A lone methionine sits midway along a helical stretch of our target, a greasy side chain with an aspartate one turn before it and a lysine one turn after. The protein is the acid stress chaperone HdeA from Halieaceae, possibly just one domain of it.

Here is the target sequence: MNKFNLVLSAVVVGTMSVSSWASADTGAADELMAALKECKADSAATKSAQSMIKKHGGKPTDDQVDDWVDEQDDKLFKCLDKKL

We began from this 94-residue minibinder: EEFEEVIKEFASGLSKEDLKDILAALEEALEKLENGVDREDVVNTFVLFIIKKFPDNDDSDDIIDILFQMEDPEDLKLFAQEFIQVVIKKLKAQ

This is the structural model for those sequences.
Amino acid sequence: MNKFNLVLSAVVVGTMSVSSWASADTGAADELMAALKECKADSAATKSAQSMIKKHGGKPTDDQVDDWVDEQDDKLFKCLDKKL
Amino acid sequence: EEFEEVIKEFASGLSKEDLKDILAALEEALEKLENGVDREDVVNTFVLFIIKKFPDNDDSDDIIDILFQMEDPEDLKLFAQEFIQVVIKKLKAQ
């Protein structure tokens, strides 16, 4: 019985991807950032989204994200509306 | 360079647990930059981590501004390496 072998299998999968980058992987902010990447938002739109997220304590509500999305240009809005 | 003071000011207010979390995120970010992952993807992911973990931290704003100003991925690697060294030094001093 070797804890090292059991822990190694589970830790390798979870440590490198989850602990560093995804502290809350199901929140509205995470979904918005993923959608911005899929929609190839420019850096100005991405910075604006990040400022909005920070303004709301890192945890904007779905409604706060929707309000921000409504303010974007039509091309970005249409893409984000499909992804969110 | 001038970034050392910004990094030290940000790190000075952090708990040991927070410093360990940042160290792990920095090491992963540096690895991705070394493997040729797109600069914007690395910066955006790290910035999201920072703003979710430290939403009320005014010193993090300076870090975020520096990251967005650096368009050369080699400069980002150097910044991440310096950030790592400051964090390690701070952890050892605790």

Every structure and binding effect you will hear about was predicted by computation, and none was measured. At each step a script made replacements in the best binder so far, which I will call the template. The starting design had no convincing placement on the target.

The first step, F46Y/F68P, brought a predicted gain and became the template. The binder now had a pose, although Tyr46 in its third helix only grazed the target's Trp21, and Pro68 in its fourth made no lasting contact. Such sparse contacts did not explain the change.

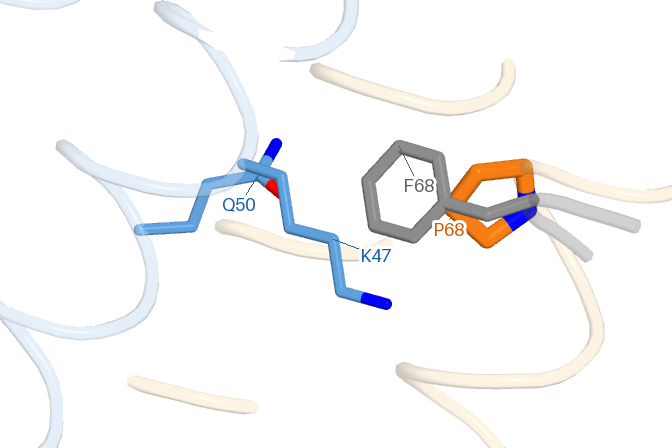
F68P near the target's Lys47 and Gln50, with the old side chain gray, the new one orange and target residues blue. These views use one predicted model apiece and draw its polar contacts as dashes; the text goes by what most predictions agree on, which may be fewer bonds.

T45K/K52R/P68M was expected to help and was carried forward. In helix 3, Thr45 had simply rested on the target's Trp21, whereas Lys45 added salt bridges to its Asp25 and Asp30. Arg52 kept the old lysine's bridge to Asp30 and also hydrogen-bonded to the backbone of target Gly58, while Met68 brushed target Thr46 and Gln50. Positive charge plausibly suited this acidic patch, but the pose shifted too, and the credit could not be divided.

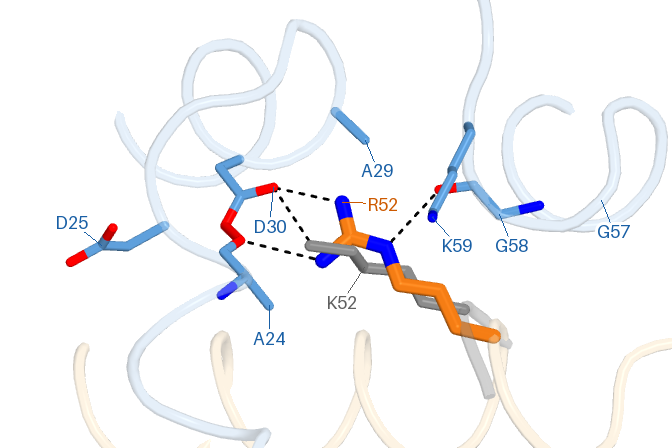
K52R with the target's Asp25, Asp30 and Gly58.

A24E/E40I gave a predicted loss. Position 24, in helix 2, had no stable contact either way, and Ile40 in helix 3 lay against the target's Lys37 as the glutamate had. The contacts left the cause open.

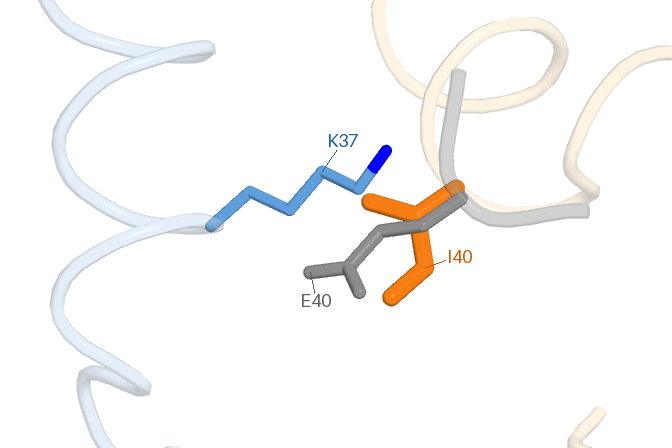
E40I beside the target's Lys37.

With E28I/K32E/L48M came a large predicted loss, and no reliable pose remained. In helix 2, Glu28 had hydrogen-bonded to the target's Ser19 and, like Lys32, leaned on its Trp21. Leu48 in helix 3 had nestled among target Ala29, Asp30, Met33 and Ile53. A longer, floppier methionine may have fitted that mostly nonpolar patch poorly, though the other replacements could also have been responsible.

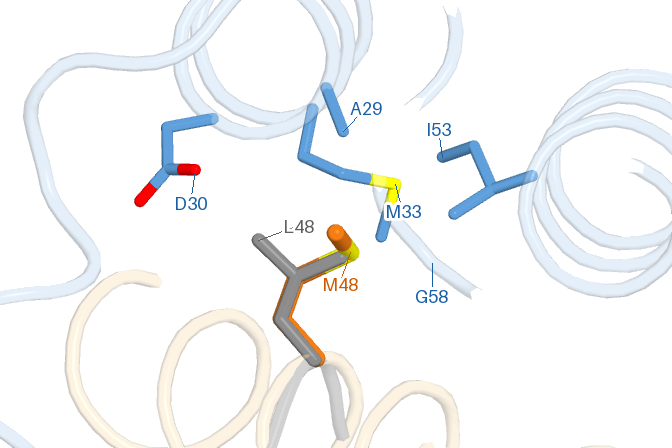
L48M laid onto the earlier pose, among the target's Ala29, Asp30, Met33 and Ile53.

E28A/F49Y/I51L was expected to hurt. Ala28 still met the target's Trp21 but could not hydrogen-bond to its Ser19, and the binder's Ala29 slipped off Trp21. In helix 3, position 49 stayed out of contact, and Leu51 covered target Gln50, Ile53 and Lys54 just as isoleucine had. The weakened hold of helix 2 was one possible cause.

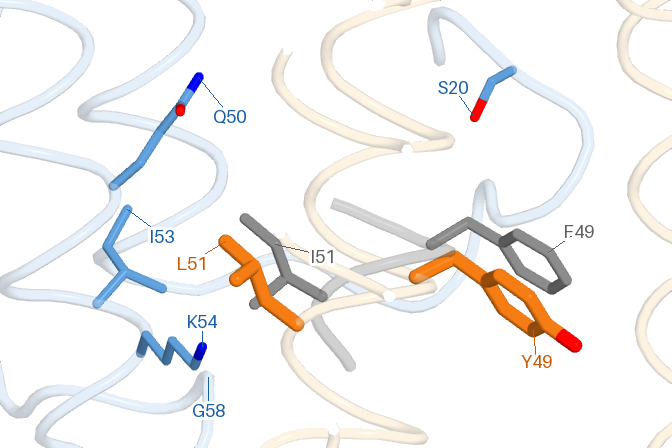
I51L and F49Y with the target's Ser20, Gln50, Ile53 and Lys54.

For E28L/D41Q/M68L the predicted loss was large, with no dependable pose. Leu28 could not keep the hydrogen bond to target Ser19, neutral Gln41 in helix 3 could not keep the aspartate's salt bridge to target Lys37, and Leu68 replaced a methionine that had touched only lightly. Since Ala28 had preserved a pose, the missing Ser19 bond was probably not the whole story.

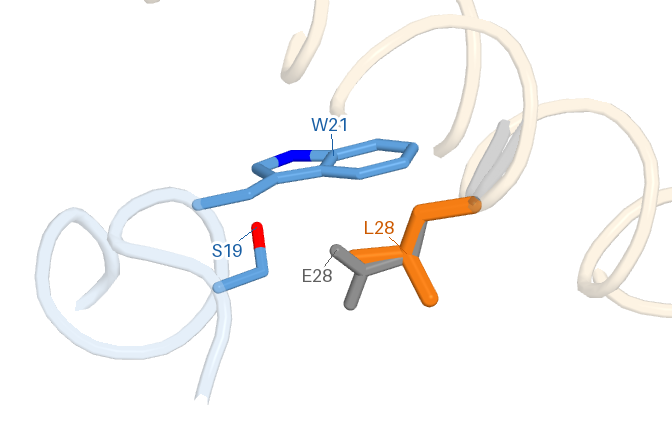
E28L laid onto the earlier pose, near the target's Ser19 and Trp21.

K45R/L48N was expected to hurt badly and also left the binder without a clear position. Arginine retained the charge that Lys45 had offered the target's aspartates, while asparagine put a short polar amide where leucine had met target Met33 and Ile53. Position 48 therefore seemed the likelier culprit.

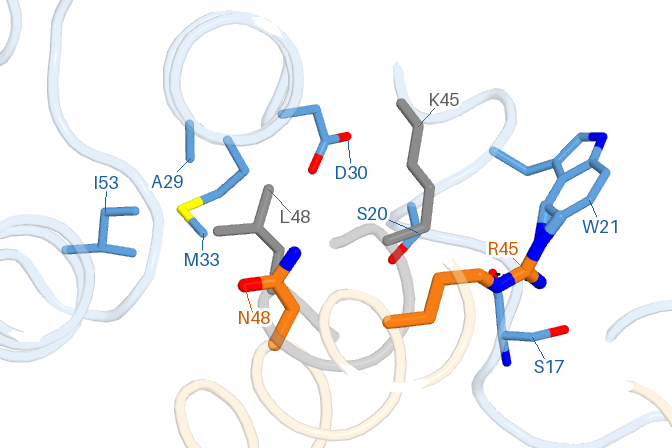
K45R and L48N with the target's Trp21, Asp30, Met33 and Ile53.

K45S/L48Q/D56N produced a large predicted loss and no settled pose. Serine gave up the salt bridges of Lys45, and the loop residue Asp56 had no steady contact to lose. Methionine, asparagine and glutamine at position 48 had now each accompanied a lost pose, suggesting that the patch needed leucine's shape as well as its greasiness.

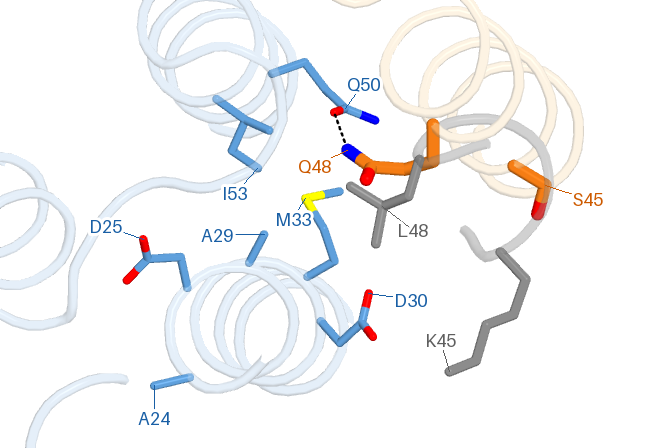
L48Q and K45S with the target's Asp25, Asp30, Met33 and Ile53.

E40I/D72S yielded a predicted gain and became the template. Ile40 again took over the glutamate's place against target Lys37, whose long carbon stem can accept a nonpolar neighbor. Position 72, in a loop, had no regular contact before or after. E40I had earlier been part of a loss, so the contacts offered no simple explanation.

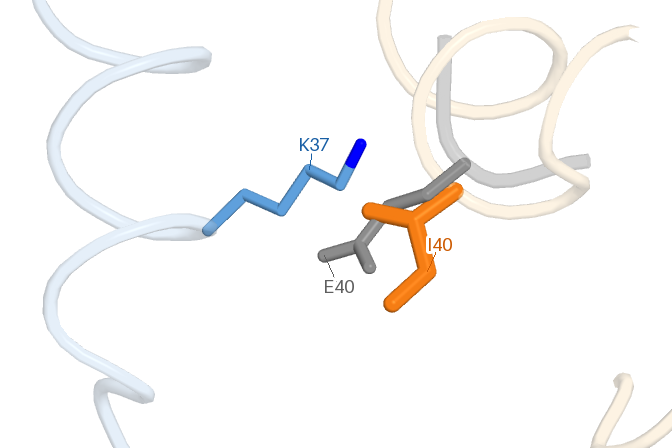
E40I next to the target's Lys37.

A24E/V47I/S60L was expected to hurt. Glu24 found no partner, and Ile47 in helix 3 rested on the target's Gln50 as valine had. In helix 4, Leu60 pressed against target Lys54, which serine had only skimmed, so closer contact did not guarantee a better design.

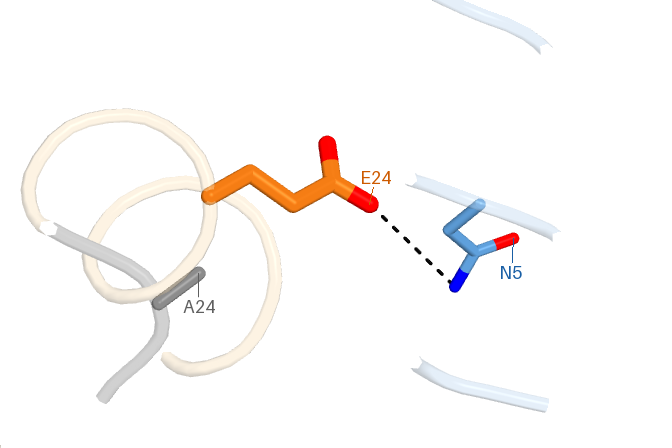
A24E near the target's Asn5.

A large predicted loss followed A29N/R52L/I64L, and the pose became uncertain. Ala29 in helix 2 and Ile64 in helix 4 had only grazed the target, at Trp21 and Gln50 respectively. Arg52 had held both target Asp30 and the Gly58 backbone, and a leucine side chain can form neither polar bond, making it the natural suspect.

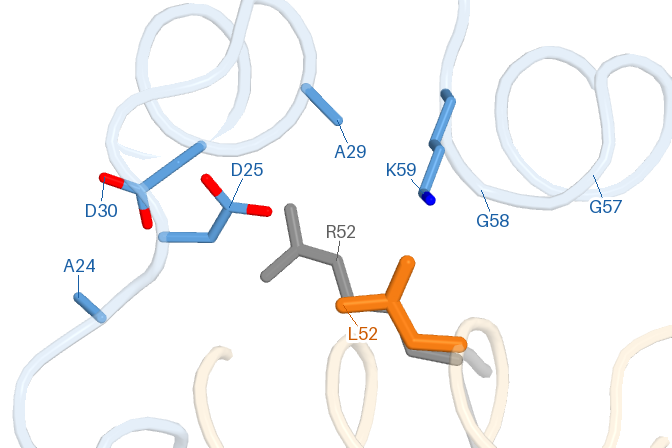
R52L with the target's Asp30, Gly57 and Gly58.

A24E/L67M made no appreciable predicted difference, and the template stayed. Neither position 24 nor position 67, in helix 4, engaged the target with its old or new side chain.

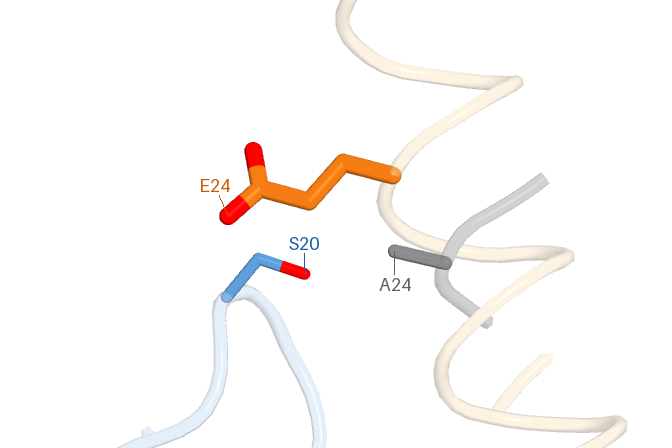
A24E near the target's Ser20.

E31K/V43A/I64L was expected to help, and it became the template. Position 31 in helix 2 and position 43 in helix 3 remained out of contact, while Leu64 touched target Gln50 as lightly as isoleucine had. The new hydrogen bonds appeared elsewhere: from Lys45 to the backbone of target Ala24, and from Ser60 and the backbone of Asn57 to target Lys54. Perhaps the binder's helices had settled differently. Leu64 was evidently tolerated, which made it a less likely cause of the earlier lost pose.

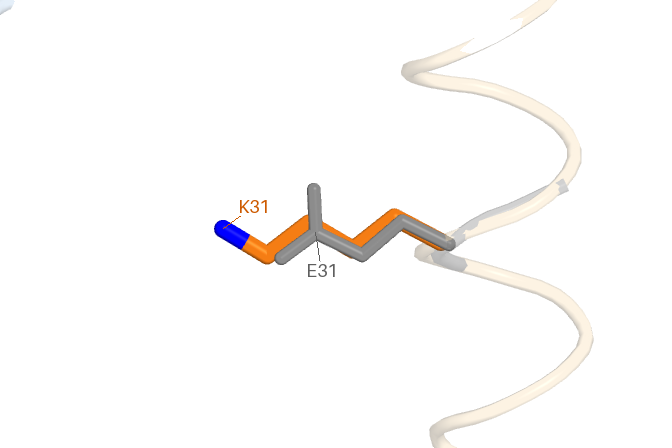
E31K, with the old binder laid onto the new pose and no target residue close enough to draw.

A24S/E27R/K45L/L91V left the prediction essentially level and was not kept. Leu45 lost everything the lysine had done, including its salt bridges to target Asp25 and Asp30. Arg27 in helix 2 dropped faint contacts with target Phe4 and Asn5, and position 24 and position 91, in helix 5, stayed unengaged. Lys45 thus looked dispensable here, which strengthened the case against position 48 in the steps that had changed both.

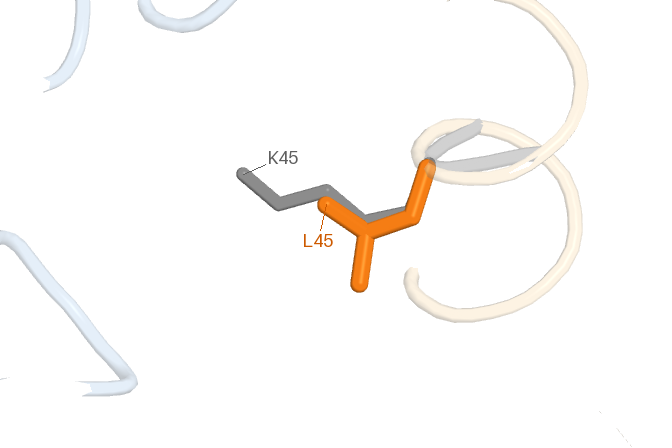
K45L, with the old binder laid onto the new pose and no target residue within drawing range.

A24E/S60L was expected neither to help nor to hurt, so the template stood. Glu24 remained idle, and Leu60 traded serine's hydrogen bond to target Lys54 for packing against it. The binder's Pro55 replaced Asn57 in making a backbone hydrogen bond to that lysine, Phe49 reached target Trp21, and Lys45 let go of target Ala24. These exchanges may have cancelled out.

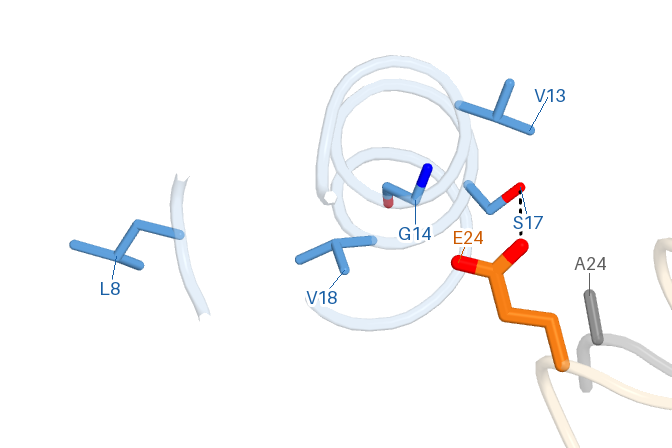
A24E near the target's Leu8, Val13 and Val18.

E27W/P55Q registered a predicted loss. Trp27 made no lasting contact where glutamate had brushed target Phe4 and Asn5. Gln55, in the loop after helix 3, settled against target Gly57, whereas proline had only skimmed Gly57 and Lys54. Giving up proline's rigidity may have loosened that loop, though the contacts did not establish this.

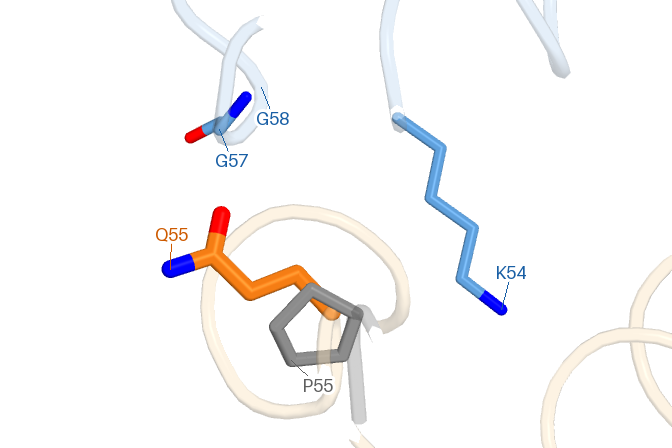
P55Q with the target's Lys54, Gly57 and Gly58.

A11L/A24E/Y46F/K89R delivered a predicted gain and was kept. Position 11 in helix 1, position 24 and position 89 in helix 5 had no steady contact before or after. Restoring Phe46 removed a faint touch on target Trp21, and Lys45 lost its hydrogen bond to target Ala24. Nothing in these contacts accounted for the gain, which may have arisen within the binder's own fold.

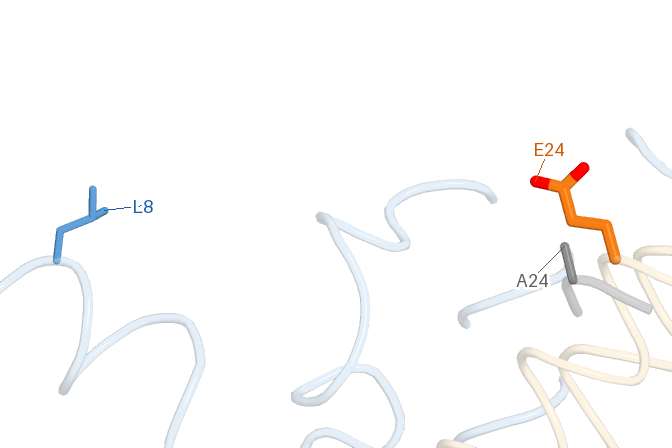
A24E near the target's Leu8.

That design was the best overall, with a confidently modelled interface and a large predicted gain over the start.

Here is its sequence: EEFEEVIKEFLSGLSKEDLKDILEALEEALKKLENGVDRIDVANKFVLFIIRKFPDNDDSDDILDILMQMESPEDLKLFAQEFIQVVIRKLKAQ

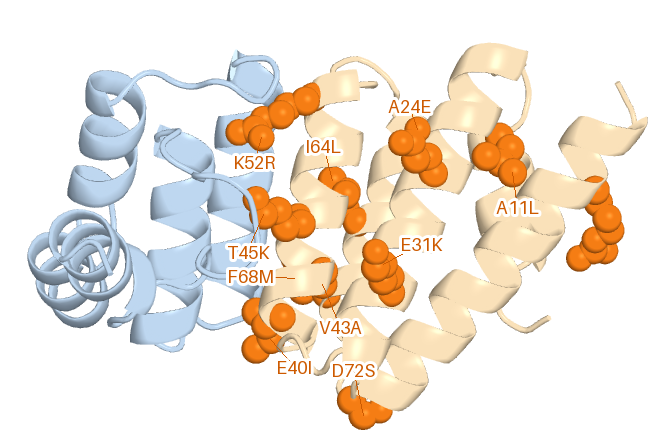
The whole final complex, with the target pale blue, the binder pale orange and side chains that differ from the start as orange spheres.

So what did this target want? The predictions favored a nonpolar center on the binder's third helix: Leu48 against target Ala29, Asp30, Met33 and Ile53, flanked by Asn44 on Met33, Val47 on Gln50, and Ile51 on Ile53 and Lys54. From helix 4, Met68 covered target Ser43, Thr46 and Lys47.

Around that center they favored complementary charge. Arg52 bridged to target Asp30 and hydrogen-bonded to the Gly58 backbone, while Lys45 paired with target Asp25 but appeared replaceable. Binder aspartates answered the target's lysines: Asp38 and Asp41 at Lys37, where Ile40 also packed, Asp65 at Lys47, and Asp61 at Lys54, joined by hydrogen bonds from Ser60 and the Asn57 backbone.

The predictions argued against a polar or longer side chain at binder position 48 and, more tentatively, against removing the charge at 52 or 41 or replacing Glu28. No replacement was tested alone, so these remain inferences about what the modelled interface preferred.